The target is an HD domain-containing protein from Vibrio.

Target sequence: MAIYSIASACHRNQKFEDERYINHLSRVSKKVAAVFRTDDKDANYLLHDIAWLKDVFVMTGCSIETINSRLSRYHLYDRMMEALEAISQKQGEQDSDYFERCSRNPIALKVKIAETMVKVEERIMYQDIGMAKFYTDRLNLLLSIYEEKQF

Starting minibinder: MAERNEAAVARQRARLNDLLQEFAEEDNISDDEIAELWRSARYVLAFQTRRAKRINLRASRAGDDDDDDDDD

This is the structural model for those sequences.
């Protein structure tokens, strides 16, 4: 509950096409559960948490201090923050460097894959052929990285 | 079987690329070609989704998968 509330507040004025940005995050959360949930309950919690929080540092003015103040007692907090750092592309970071860095964290990589699957679906829905192709190629690259890592 | 599935997805990716090239070069893309484009895109996505699920399932059961495939 706290994770959703943070994401909702941080993204409250943001849109994805003609809908609220949190609707995109909801689709990513559902996708990552459908593809990547296992019997590791802590990993499953982290996948959901990162699906909701993945864009807060890149797209919003929300800070680490805001998250710290709301989540300091969360027993997975340190792992969540590592994954959130890993999935957050840094200003000026080239895509190839970002994917390599992101891929070092298994939660971040899985959420990035699920996000990319959702973006393919969304671009098909909005009939944006060029971007649908772009995310299809990105998905293939990310899955090749995932297969190589063998977490 | 996995080789046949990969060959099928490769054909659909190639067809997707061909359709995008035609789209970039011509103004009169038919409704049938547009529908084929989206069908090819959805096919590739479905394959890659199943691929992700298989990789994840193997990793989560990375304990002893029975690698005695030659046990009869």

Every structure and binding outcome here comes from computational prediction, and nothing was measured.

The first mutant combined L20->Q and L45->F, and its predicted affinity was far lower than that of the starting design, its parent. Binder L20, on helix 1, had rested against target I129 and K133, and L45, on helix 2, against target M117 and E121. The mutant could not be placed reliably, so either the added polarity or the added bulk may have been responsible.

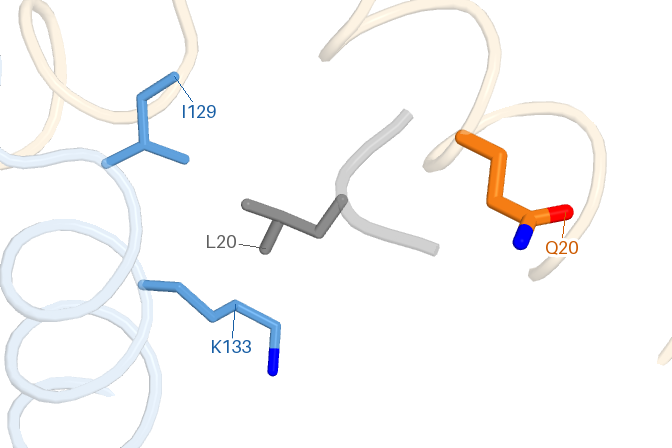
L20->Q overlaid on the parent's pose near target I129 and K133, with the old side chain gray, the new one orange and target residues blue. Dashes in these pictures mark polar contacts in a single prediction; only those that persist from model to model count as bonds in the text.

R42->V with K53->R, both on helix 2, was expected to reduce affinity sharply. Binder R42 had no consistent partner, while K53 lay against target V35. Arginine keeps lysine's charge, but valine is a poorer helix former than the arginine it replaced. With no dependable pose, the cause stayed open.

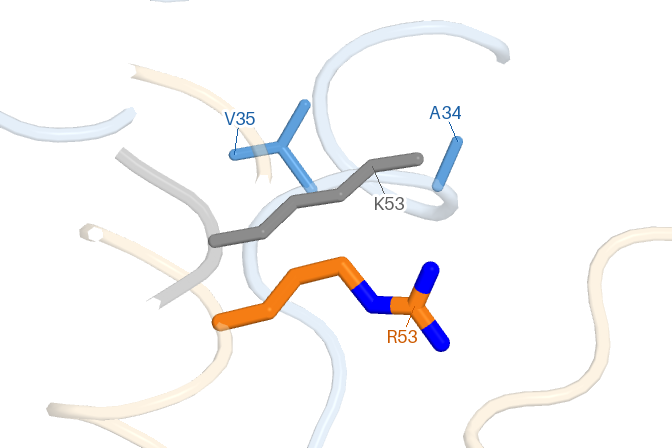
K53->R beside target A34 and V35.

Pairing L16->I on helix 1 with V44->A on helix 2 gave a much weaker predicted binder. Neither position had held a steady contact, and the mutant's placement was uncertain. These changes may have disturbed how the binder's own helices fit together.

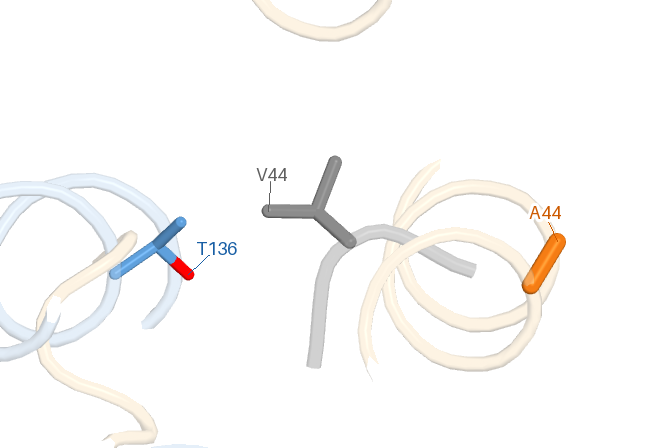
V44->A overlaid on the parent's pose near target T136.

Next came F23->H and K53->F, which lowered predicted affinity. Binder F23, on helix 1, had leaned on target I129, a nonpolar partner that may suit histidine less well. The other change removed the lysine beside target V35, and no reliable pose emerged to separate the effects.

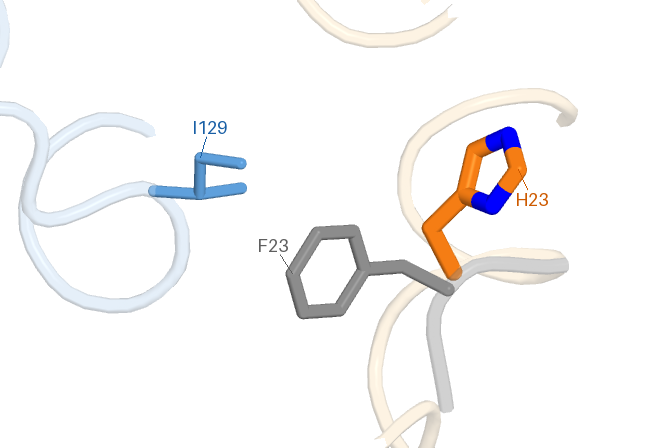
F23->H overlaid on the parent's pose near target I129.

E26->G in the loop and A52->I on helix 2 were together expected to enhance affinity. Binder A52 had only grazed target V35, F36 and Y146, whereas isoleucine settled against them, plausibly filling a hydrophobic space too large for alanine. Position 26 had no steady contact before or after, but the pose shifted, and a more flexible loop may have contributed. This mutant became the parent.

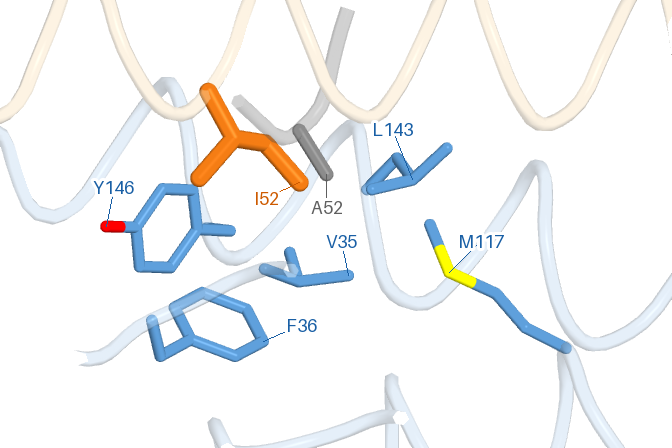
A52->I among target V35, F36, M117, L143 and Y146.

With A24->R alone, predicted affinity fell. In the new parent, this helix 1 alanine sat against target I129. Arginine lost that contact, as did binder L37. Binder R13 gained a salt bridge to target E147 and contact with L143, and binder L16 reached target T136, but these gains apparently did not compensate.

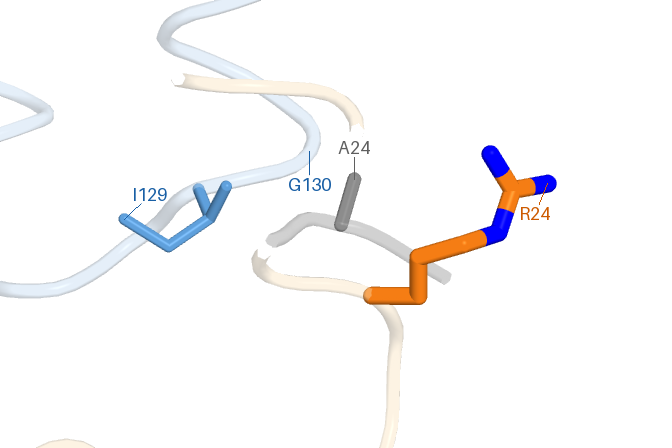
A24->R near target I129 and G130.

The mutant carrying R13->L and D70->Q was expected to be a weaker binder. Binder R13, on helix 1, had brushed target N140, and leucine made no lasting contact. Position 70, in the acidic tail, had no steady partner either way, so the contacts explained little.

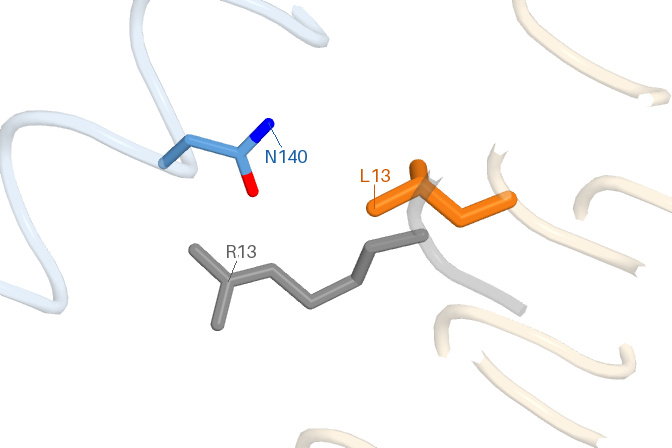
R13->L near target N140.

Predicted affinity dropped steeply with A24->N and K53->M. Binder A24 had touched target I129, while K53 lay against V35 and hydrogen-bonded to the target backbone at A34. Methionine's side chain cannot donate that bond, and asparagine is a polar neighbor for isoleucine. No trustworthy pose showed which mattered.

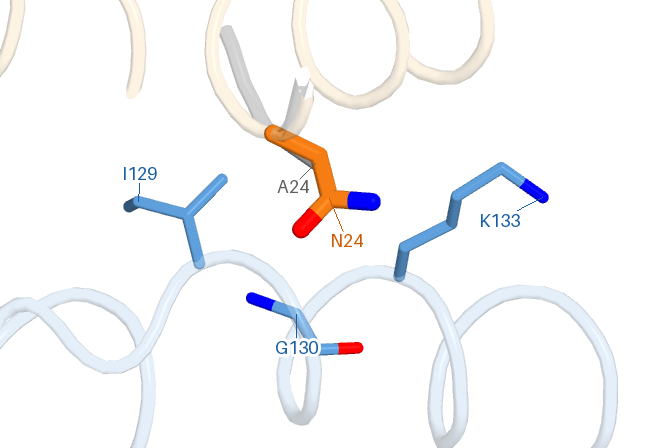
A24->N near target I129, G130 and K133.

L37->Y plus I52->L, both on helix 2, was expected to reduce affinity greatly. Binder L37 had nestled against target I124 and I129, and I52 against V35, F36 and Y146. Tyrosine added much more bulk than the swap between isomers and might have crowded the site, though the mutant's position was unresolved.

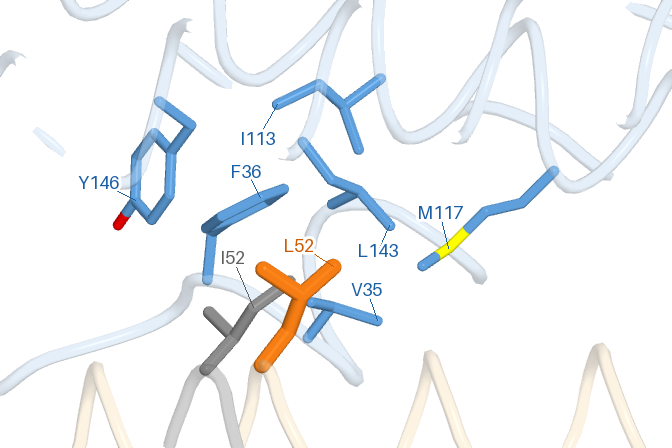
I52->L among target V35, F36, I113, M117, L143 and Y146.

A24->I and T49->F made for a far weaker predicted binder. The small binder residues A24 and T49, the latter on helix 2, had met target I129 and V35, respectively. Both replacements were larger and may not have fit, but there was no credible pose to check.

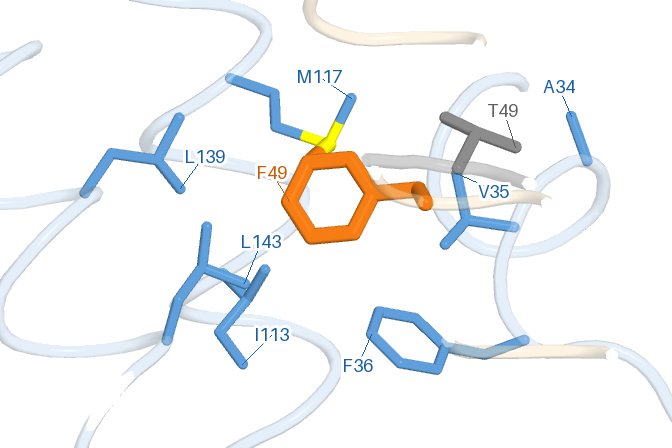
T49->F near target A34, V35, F36, I113, M117, L139 and L143.

Tried by itself, R13->L lowered predicted affinity. Leucine skimmed target N140 much as arginine had. Elsewhere, binder I55 gained contact with target Y146 and binder L37 lost target I129, so the cost may have come from a subtle repositioning.

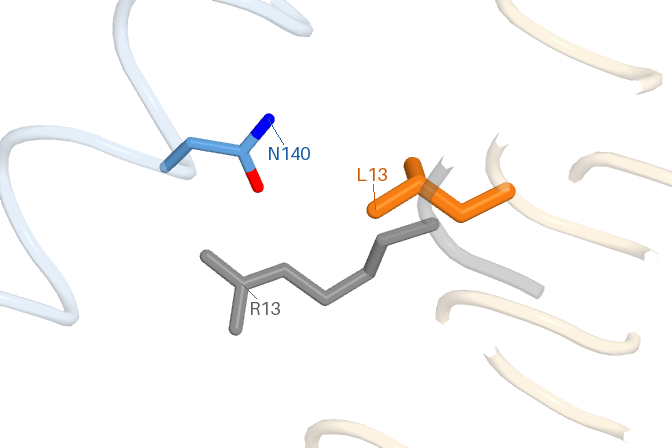
R13->L beside target N140.

For Q48->L with K53->M, predicted affinity was much lower. Binder Q48, on helix 2, had lain against target L143, which might seem a good partner for leucine. However, the changes removed glutamine's hydrogen-bonding ability along with the lysine that bonded to target A34. The complex could not be modelled with confidence.

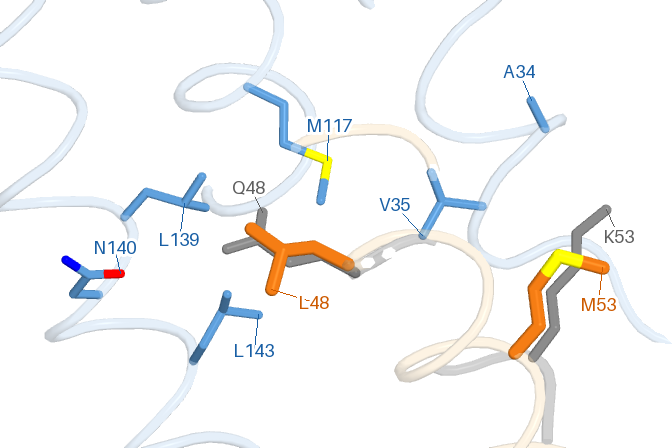
Q48->L and K53->M near target A34, V35, M117, L139, N140 and L143.

Combining L20->R and T49->I was expected to reduce affinity severely. Binder L20 had fitted against target A132, K133 and T136, and T49 against V35. Arginine could have been repelled by K133, or isoleucine could have crowded V35. No reliable placement was found.

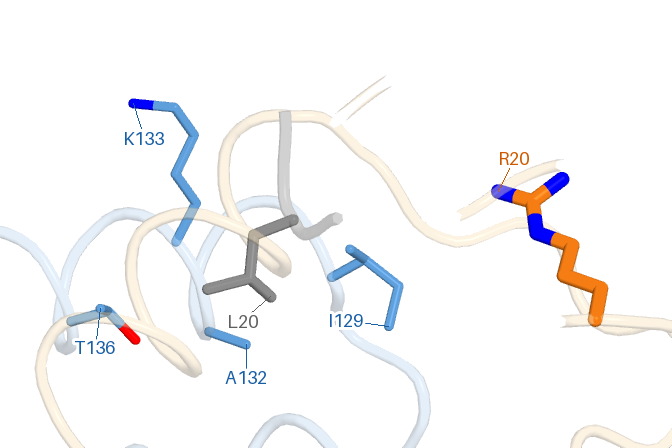
L20->R overlaid on the parent's pose near target I129, A132, K133 and T136.

R13->Q with K53->F left predicted affinity about the same, and the parent was kept. Glutamine lightly touched target T136 as well as N140. Phenylalanine gave up the lysine's contacts with target A34 and V35, suggesting that these were dispensable, unless the glutamine offset their loss.

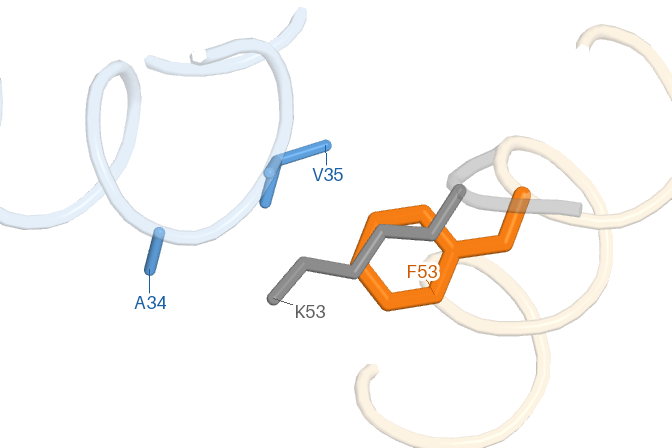
K53->F near target A34 and V35.

The L37->E and L45->A mutant was expected to be a much weaker binder. It put a charge where the binder had met target I124 and I129, and shortened the side chain that had covered target M117 and E121. Both changes plausibly cost hydrophobic packing, although the pose was too uncertain to tell.

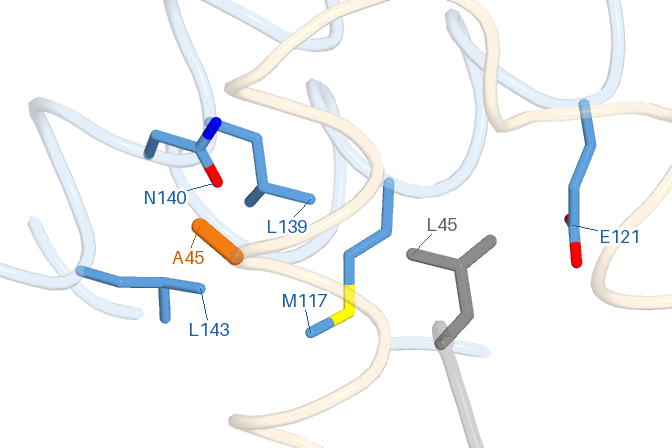
L45->A overlaid on the parent's pose near target M117, E121, L139, N140 and L143.

L20->Y on its own raised predicted affinity. Tyrosine kept leucine's contacts with target A132, K133 and T136 and added hydrogen bonds to T136 and the backbone of A132. A ring tipped with a hydroxyl seemed well suited to this partly polar surface. The mutant became the new parent.

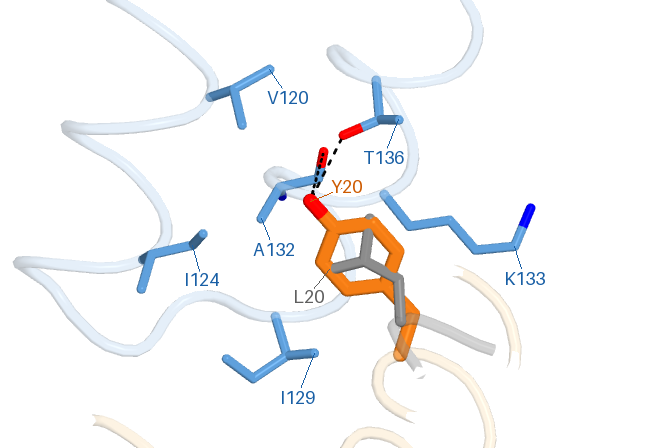
L20->Y among target V120, I124, I129, A132, K133 and T136.

K53->L and I55->Y, on helix 2, were expected to reduce affinity. Leucine touched target V35 and R37 but lost the hydrogen bond to A34. Binder I55 had rested on target E147 and Q150, whereas tyrosine only skimmed Q150, and binder I52 lost target L143. Binder Y20 and F23 gained contact with target I129, apparently too little to make up for the looser fit along helix 2.

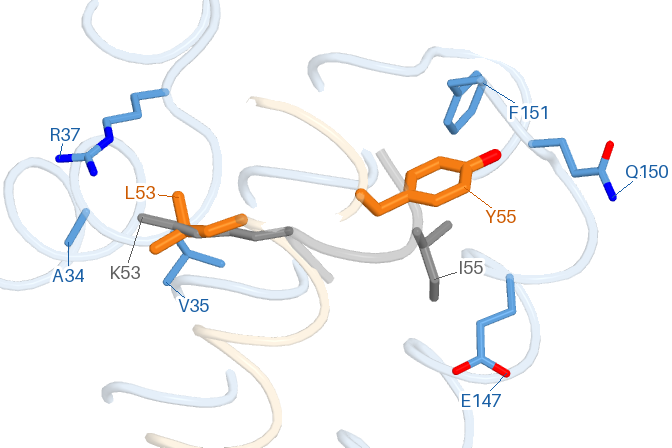
K53->L and I55->Y near target A34, V35, R37, E147, Q150 and F151.

I52->L alone made little difference to predicted affinity, so the parent stayed. Leucine met the same target residues, V35, F36, L143 and Y146, although binder I55 lost target Q150. This tolerance pointed to L37->Y as the likelier cause of the earlier pair's drop.

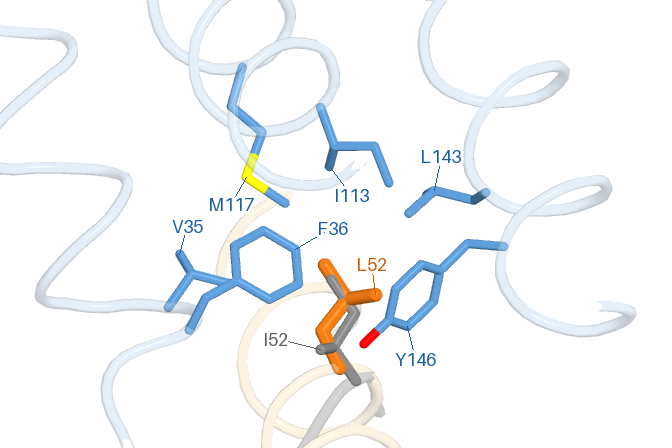
I52->L beside target V35, F36, I113, M117, L143 and Y146.

R13->L together with R51->Y was expected to enhance affinity, and both changes were kept. Leucine now sat firmly against target N140. On helix 2, tyrosine replaced arginine's salt bridge to target E147 with a hydrogen bond. Binder N17 also gained a hydrogen bond to target K133, while binder Q48 reached target L139 and bonded to N140. Since R13->L had lowered predicted affinity on an earlier parent, its value may depend on Y20 or Y51, and neither new change could be credited alone.

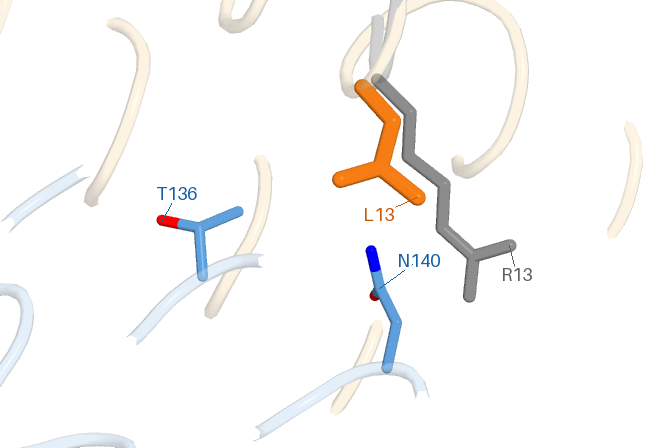
R13->L near target T136 and N140.

That mutant was the best overall, carrying R13->L, L20->Y, E26->G, R51->Y and A52->I. Its interface was confidently modelled, and its predicted affinity was far higher than the starting design's.

Final minibinder: MAERNEAAVARQLARLNDLYQEFAEGDNISDDEIAELWRSARYVLAFQTRYIKRINLRASRAGDDDDDDDDD

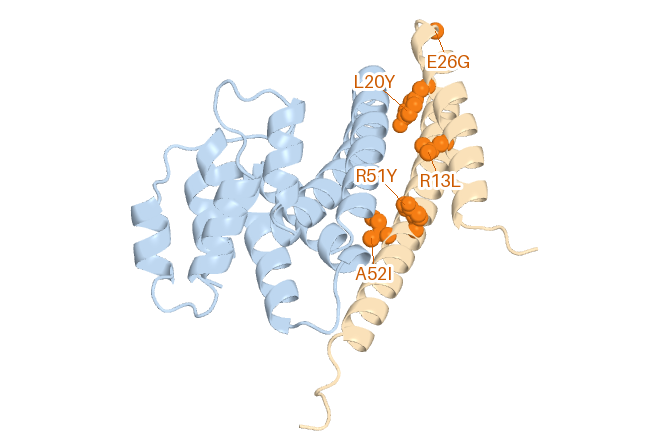
The final complex, with the target pale blue, the binder pale orange and side chains that differ from the start shown as orange spheres.

Against this target, the predictions favor a binder that covers the hydrophobic patches with well-sized side chains. That means isoleucine or leucine at binder position 52 for target V35, F36, L143 and Y146, with I55 alongside. It also means keeping binder L37, W38 and L45 over the surface formed by target M117, E121, I124, M125 and I129.

Hydrogen bonds complete the modelled fit. The clearest single gain was tyrosine at binder position 20, which both packed and bonded at target A132 and T136. Binder Q48 and Y51 supplied partners for target N140 and E147, while K53's bond to the target backbone appeared less essential.

The predictions argue against arginine at binder position 24, where alanine sat close to target I129. More tentatively, because these changes came in pairs, they disfavor glutamine or arginine at 20, charge or extra bulk at 37, a larger or smaller residue at 45, bigger side chains at 49 and tyrosine at 55.